Designing a nanobody against the flagellar protein FliT

The site on the flagellar protein FliT posed a problem of mixed chemistry: its helices displayed acidic, basic, amide and hydrocarbon side chains close together. A binder covering such a surface has to displace water from polar groups and compensate them, while also fitting the nonpolar patches in between. Here a nanobody was altered one residue at a time, and each variant was compared with the parent sequence, meaning the best design up to that point. All structures and shifts in binding came from computational prediction, and none was observed experimentally.

Target sequence: MNLVLLMEHSQKYAAQKMEQLLSTMEDAIHESNWYEVKSADKQLLAFYNELQNMPCFSSMKAEQNNLKARYVDLIDLVSQKQAAIKVQMQRHQEDKEGLIAYKKVQQGQSL

Starting nanobody: EVQLVESGGGVVQPGGSLRLSCVASRITLSTRIMAWYRQTPGNQRDWLATIRVSGKTRYADSVKGRFTVSRDNAKNTVYLQMNSLRPEDTALYYCRDLHDGYWGQGTLVTVSS

Modelled complex:
């Protein structure tokens, strides 16, 4: 086995897997499917642990750095979407309560 | 419908600079994490840079120190300032909304002497 060919095959596999896992996580976030986000996160961690044992690991520093940077941005995106959902739920409750109070005032004034 | 429209691409000599723009309609960019990607023929789109709602930025190692992402919320626009351009930067450049996954149509950058 030519060592150069083995390392090139390992690099191609690792790069494709990184993109696949990141895309899976992105799709889950877009759909707000938090179970699948957690599942994709576990798969990404498992792959990163596997990557540390691959022949190409030390030669893929740029790809590792890019993975880490993209991952942090996706976690921030999850936090922002979850916070926005919570605010929407709180605003819906406040709007309902405010509408009830407004109707009571208007009914009293029409007398 | 939502549209992201990139512009500012063109032909430039090695060592030159370009500024790309991404203007959005029907979404407000100030509340979104935005990113820039590029693509060469036969390859997948490569992530280049992200700008977060806070204004904090991240860059791929291949462009760090040469490219700067910024935004102008009043114009609903994201920019990519590209300096010290190299022939390997020749690509189709896309902006992306990370919240809903929208892509622009791309703007072509060619770096050649």
């Amino acid at each position: 086995m030519n060592l150069v060919l083995l390392m090139e095959h390992s690099q191609k596999y690792a790069a494709q897997k990184m993109e696949q896992l990141l895309s899976t996580m992105e799709d889950a976030i877009h759909e707000s499917n938090w179970y699948e986000v957690k599942s994709a996160d576990k798969q990404l961690l498992a792959f990163y642990n596997e990557l540390q044992n691959m022949p190409c690991f030390s030669s893929m520093k740029a790809e590792q750095n890019n993975l880490k940077a993209r991952y942090v941005d996706l976690i921030d995106l999850v936090s922002q979407k979850q916070a926005a959902i919570k605010v929407q739920m709180q605003r819906h409750q406040e709007d309902k309560e405010g509408l009830i109070a407004y109707k009571k005032v208007q009914q009293g004034q029409s007398l | 419908e939502v549209q992201l429209v990139e512009s500012g691409g063109g032909v430039v000599q090695p060592g030159g600079s370009l500024r790309l723009s991404c203007v959005a309609s029907r979404i407000t960019l100030s509340t979104r994490i935005m990113a820039w990607y590029r693509q060469t023929p036969g390859n997948q789109r490569d992530w280049l840079a992200t700008i977060r709602v806070s204004g904090k930025t991240r860059y791929a190692d291949s462009v760090k120190g040469r490219f700067t992402v910024s935004r102008d919320n009043a114009k609903n626009t994201v920019y990519l300032q590209m300096n010290s351009l190299r022939p390997e930067d020749t690509a189709l450049y896309y902006c992306r909304d990370l919240h809903d996954g929208y892509w622009g149509q791309g703007t072509l950058v060619t770096v050649s002497s």

Positions were numbered sequentially along each chain, not by an antibody scheme. CDR1, CDR2 and CDR3 denote the nanobody's variable loops.

Changing R to N at position 52, in CDR2, was predicted to improve binding greatly. The arginine had formed a salt bridge with the target's D76, and the shorter, neutral asparagine made a hydrogen bond to it instead. That exchange alone did not explain so large a gain, though a long, charged side chain can be costly to immobilize and strip of water. N52 was carried forward.

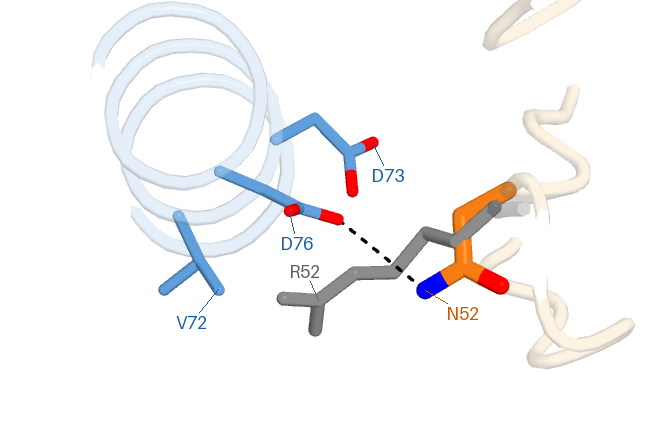
R to N at position 52, with the old side chain in gray, the new one in orange and the target's V72, D73 and D76 in blue. In every panel, a dashed line is a polar contact in that particular model; a bond that most other predictions lack is treated as absent in the text.

Changing I to K at position 33, in CDR1, was predicted to impair binding severely. The isoleucine had rested against the target's D76, L77 and Q80, whereas lysine yielded no reliable model of the complex. Despite the nearby acid, a flexible, charged side chain was probably a poor cover for L77.

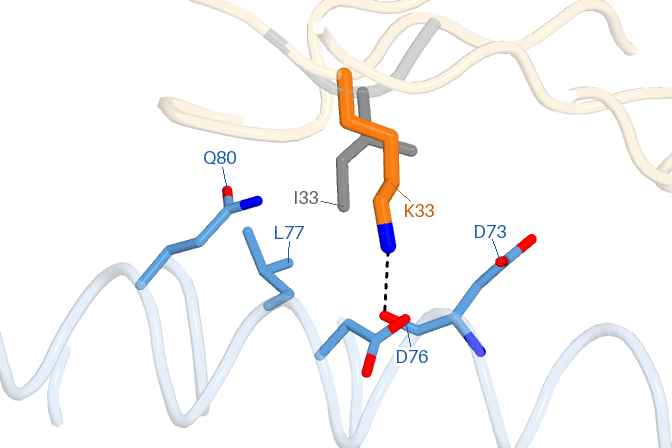
I to K at position 33, beside the target's D76, L77 and Q80.

With I to G at position 33, predicted binding was greatly impaired. Again the nanobody could not be placed with confidence. Glycine has no side chain, so it presumably left bare the patch that isoleucine had covered. The parent sequence kept I33.

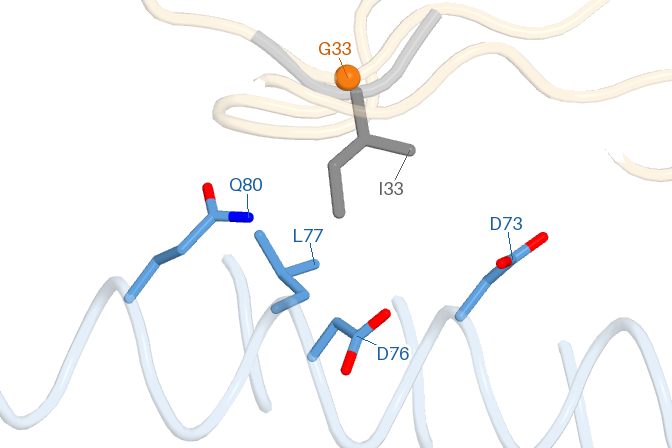
I to G at position 33, near the target's D76, L77 and Q80.

In CDR3, D to Y at position 100 was predicted to impair binding. The aspartate had only grazed the target's H30 and K81, and the tyrosine brushed H30 alone. Losing a negative charge near K81 may have mattered, but such faint contacts left the cause uncertain.

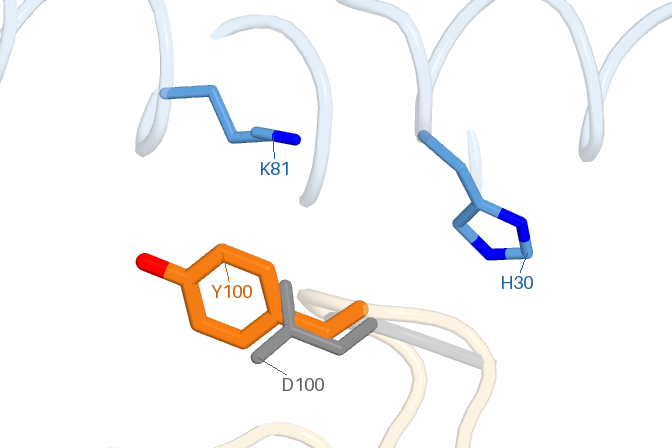
D to Y at position 100, with the target's H30 and K81.

The change from S to D at position 54, in CDR2, left predicted binding essentially unchanged. Neither residue touched the target consistently. Elsewhere, the binder's N52 gained a hydrogen bond to Q80 and its R58 a salt bridge with D76, without evident benefit, and the serine stayed.

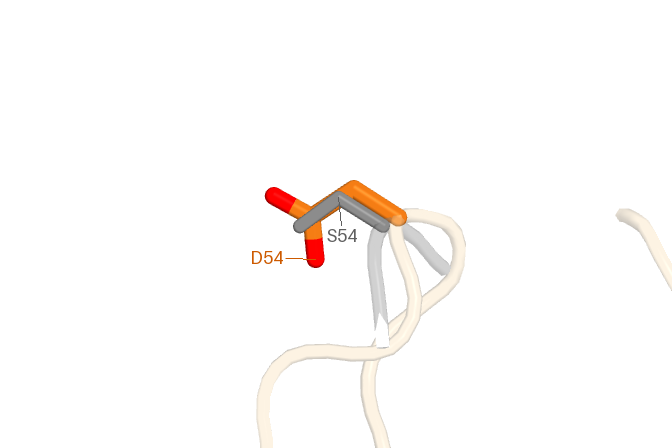
S to D at position 54, with no target residue near enough to draw.

Also in CDR2, R to H at position 58 was predicted to impair binding. Arginine had lain against the target's A69 and V72 and formed a salt bridge with D73. Histidine touched these same residues but offered D73 a hydrogen bond instead. Its rigid ring may have met the acid less comfortably.

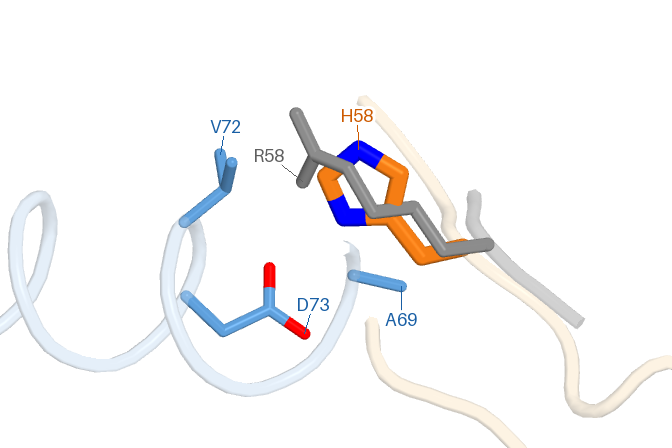
R to H at position 58, beside the target's A69, V72 and D73.

Changing T to K at position 31, in CDR1, made little difference to predicted binding. Both side chains scarcely reached the target's Q80, suggesting a peripheral position. The binder's H99 gained a hydrogen bond to Q80 and stopped packing against K81. The change was not kept.

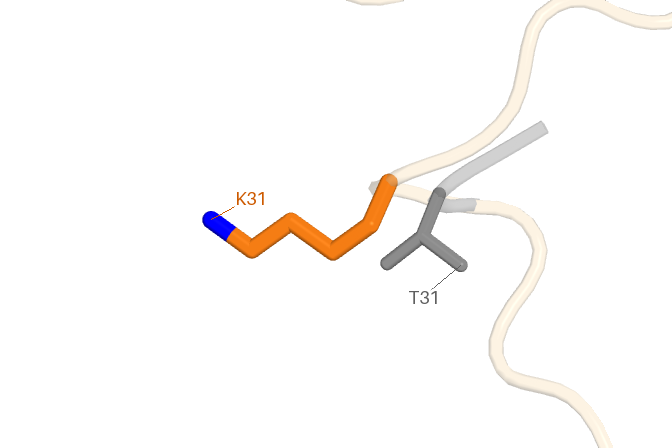
T to K at position 31, with no target residue close enough to show.

For Y to L at position 59, in CDR2, the prediction was neither improved nor impaired binding. A glancing contact with the target's N66 disappeared, and the binder's H99 picked up a hydrogen bond to Q80. The tyrosine seemed to contribute little directly, but it remained in the parent sequence.

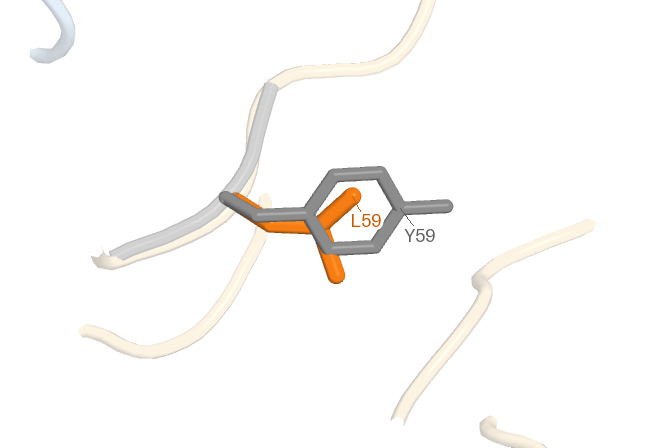
Y to L at position 59, with no target residue within drawing range.

Changing H to Y at position 99, in CDR3, was predicted to leave binding about the same. Like histidine, tyrosine packed against the target's L77 and K81 and preserved a backbone hydrogen bond with K81. One flat, polar ring apparently could stand in for another. H99 was retained.

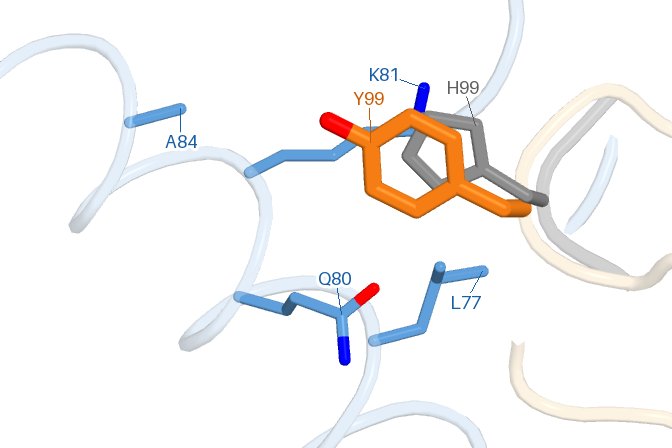
H to Y at position 99, among the target's L77, Q80, K81 and A84.

The variant with I to Y at position 33 was predicted to improve binding. Tyrosine kept the packing against the target's D76, L77 and Q80 and added a hydrogen bond to D76. Meanwhile the binder's N52 lost its own bond to D76, and R58 settled against D73. Unlike lysine or glycine, tyrosine offered both a broad nonpolar face and a hydroxyl, which plausibly suited a leucine next to an acid. The parent sequence now carried Y33 and N52.

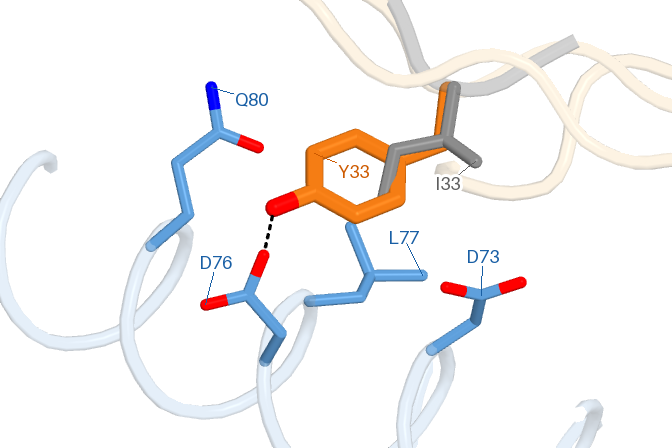
I to Y at position 33, against the target's D76, L77 and Q80.

Changing R to I at position 58 was predicted to impair binding sharply. Arginine had packed along the target's A69, V72 and D73 and paired with the charge of D73; with isoleucine, no dependable bound arrangement emerged. A pure hydrocarbon probably deprived that acid of a polar partner.

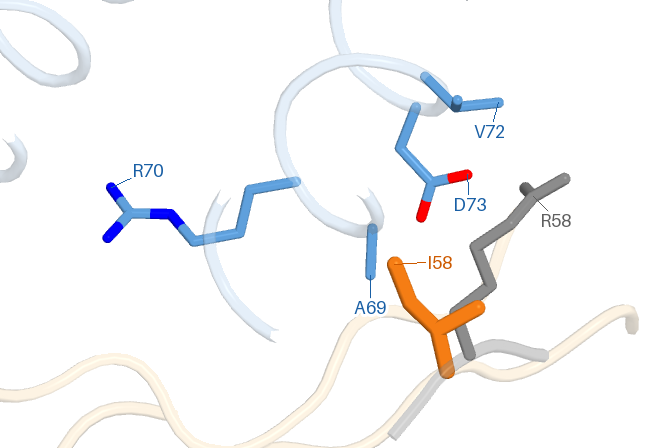
R to I at position 58, near the target's A69, V72 and D73.

Predicted binding was heavily impaired by H to I at position 99. Isoleucine kept the contact with the target's L77 and the backbone bond with K81, but lost the packing on K81 and the hydrogen bond to Q80 that histidine made in this parent sequence. The binder's Y33 gained hydrogen bonds and packing at D73, evidently without making up the loss. A branched side chain seemed a poor substitute for a ring.

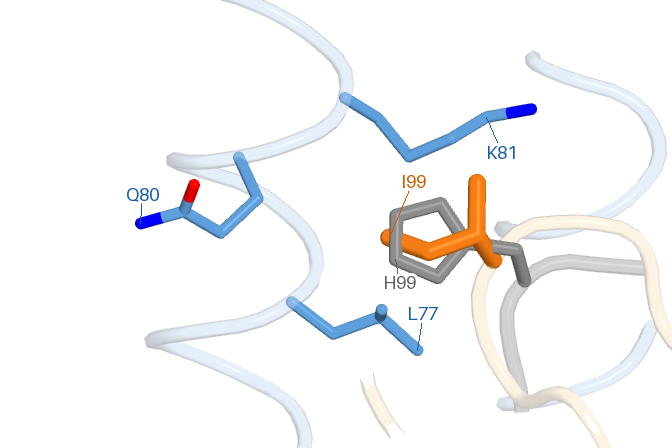
H to I at position 99, with the target's L77, Q80 and K81.

With R to N at position 58, binding was predicted to hold roughly steady. Asparagine no longer reached the target's V72, but packed against A69 and D73 and hydrogen-bonded to D73. A positive charge therefore appeared dispensable, given a suitable polar group. The contacts did not show why histidine, which also bonded to D73, had fared worse in the earlier parent sequence. R58 stayed.

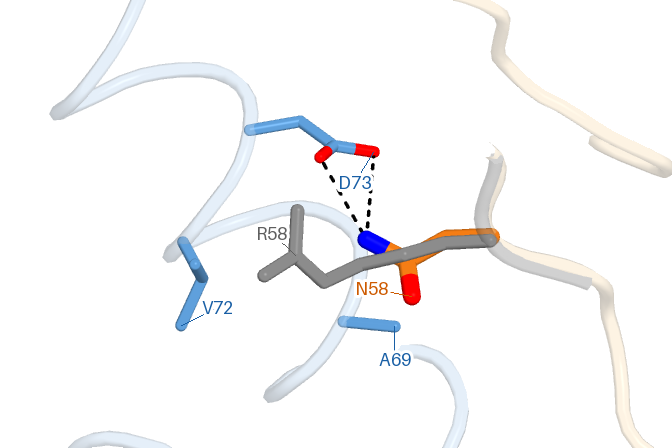
R to N at position 58, alongside the target's A69, V72 and D73.

Changing H to R at position 99 was predicted to impair binding greatly. The nanobody shifted on the target, and arginine kept only the packing against K81, losing the L77 contact and the hydrogen bonds with Q80 and K81. Its length, and a positive charge beside the target's lysine, may both have interfered.

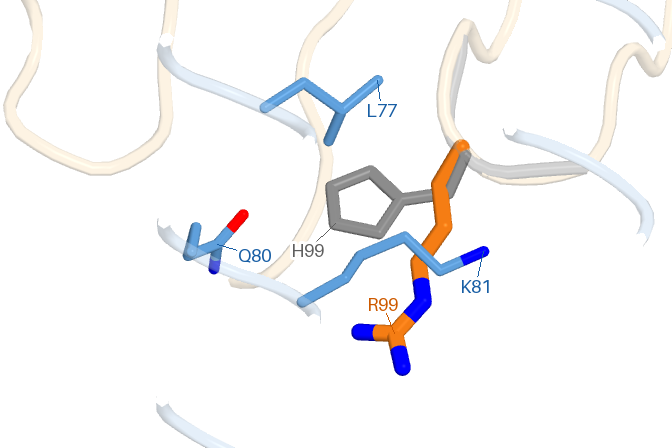
H to R at position 99, near the target's L77, Q80 and K81.

In CDR2, T to I at position 50 brought a large predicted impairment of binding. Threonine had both touched and hydrogen-bonded to the target's D73, while isoleucine only touched it. The binder's L98 also lost its backbone bond with H30. Both side chains branch near the backbone, so the likely problem was a larger hydrocarbon in place of the hydroxyl that served the acid.

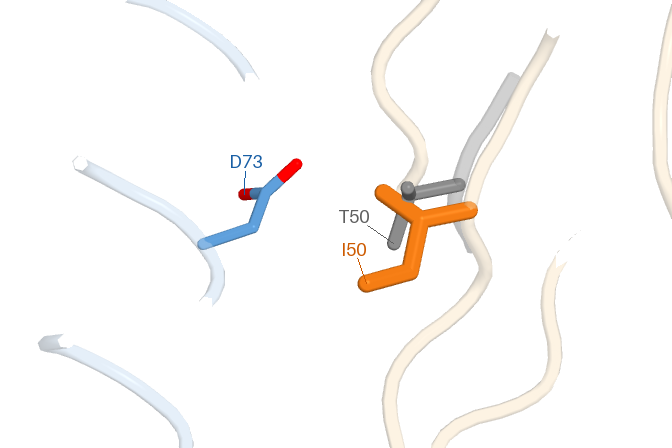
T to I at position 50, next to the target's D73.

The change from L to Y at position 98, in CDR3, was predicted to impair binding. Tyrosine preserved the backbone hydrogen bond with the target's H30, added a hydrogen bond to E26 and packed against L74. However, the binder's neighboring H99 lost contact with L77, so the bulkier ring may have made its new contacts at the expense of the loop's fit.

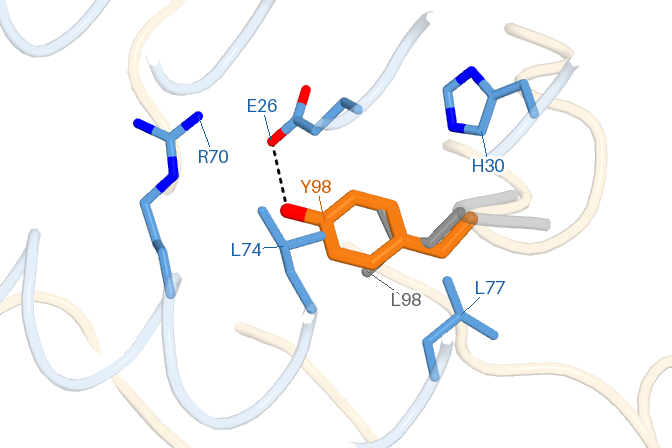
L to Y at position 98, among the target's E26, H30, L74 and L77.

Changing T to L at position 50 was predicted to impair binding severely. No trustworthy model of the complex resulted. Like isoleucine, leucine could not replace threonine's hydrogen bond to the target's D73, which supported the inference that this position needed a small, polar side chain.

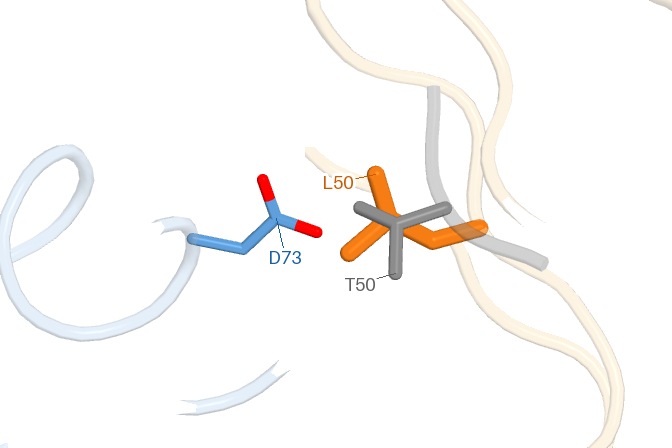
T to L at position 50, beside the target's D73.

The best design overall combined R to N at position 52 with I to Y at position 33. It was predicted to bind far better than the starting nanobody, and its interface was modeled with moderate confidence.

Final nanobody: EVQLVESGGGVVQPGGSLRLSCVASRITLSTRYMAWYRQTPGNQRDWLATINVSGKTRYADSVKGRFTVSRDNAKNTVYLQMNSLRPEDTALYYCRDLHDGYWGQGTLVTVSS

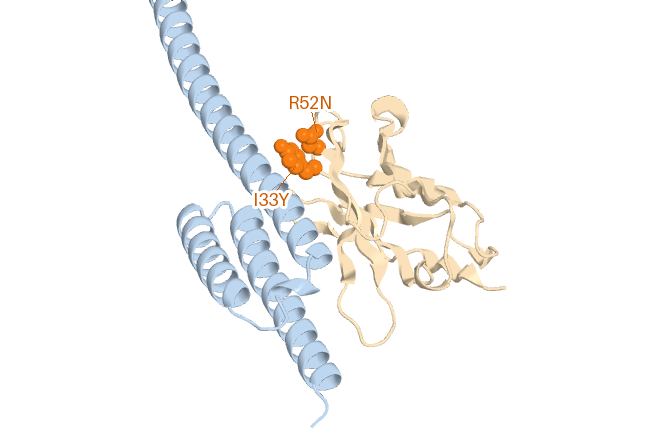
The whole final complex, with the target in pale blue, the binder in pale orange and the side chains that differ from the start as orange spheres.

Taken together, the predictions favored polar partners for the target's D73 and rings against its L77. At D73, that meant threonine at binder position 50 and arginine or asparagine at 58. Around L77, it meant tyrosine at 33, which also bonded to D76, and histidine or tyrosine at 99. Asparagine was preferred to arginine at 52, leucine to tyrosine at 98, and aspartate to tyrosine at 100, while the changes tried at 31, 54 and 59 mattered little.

The modeled interface also included binder residues that were never varied: W47 against the target's N66, A69 and R70, D61 at A62 and N65, Y37 and R96 at E26, Q44 at E19, and G101 at H30. The predictions argued against hydrocarbon side chains at 50 or 58, histidine at 58, lysine or glycine at 33, and isoleucine or arginine at 99. They favored well-fitting side chains that satisfied the target's acids, whether or not those side chains carried an opposite charge.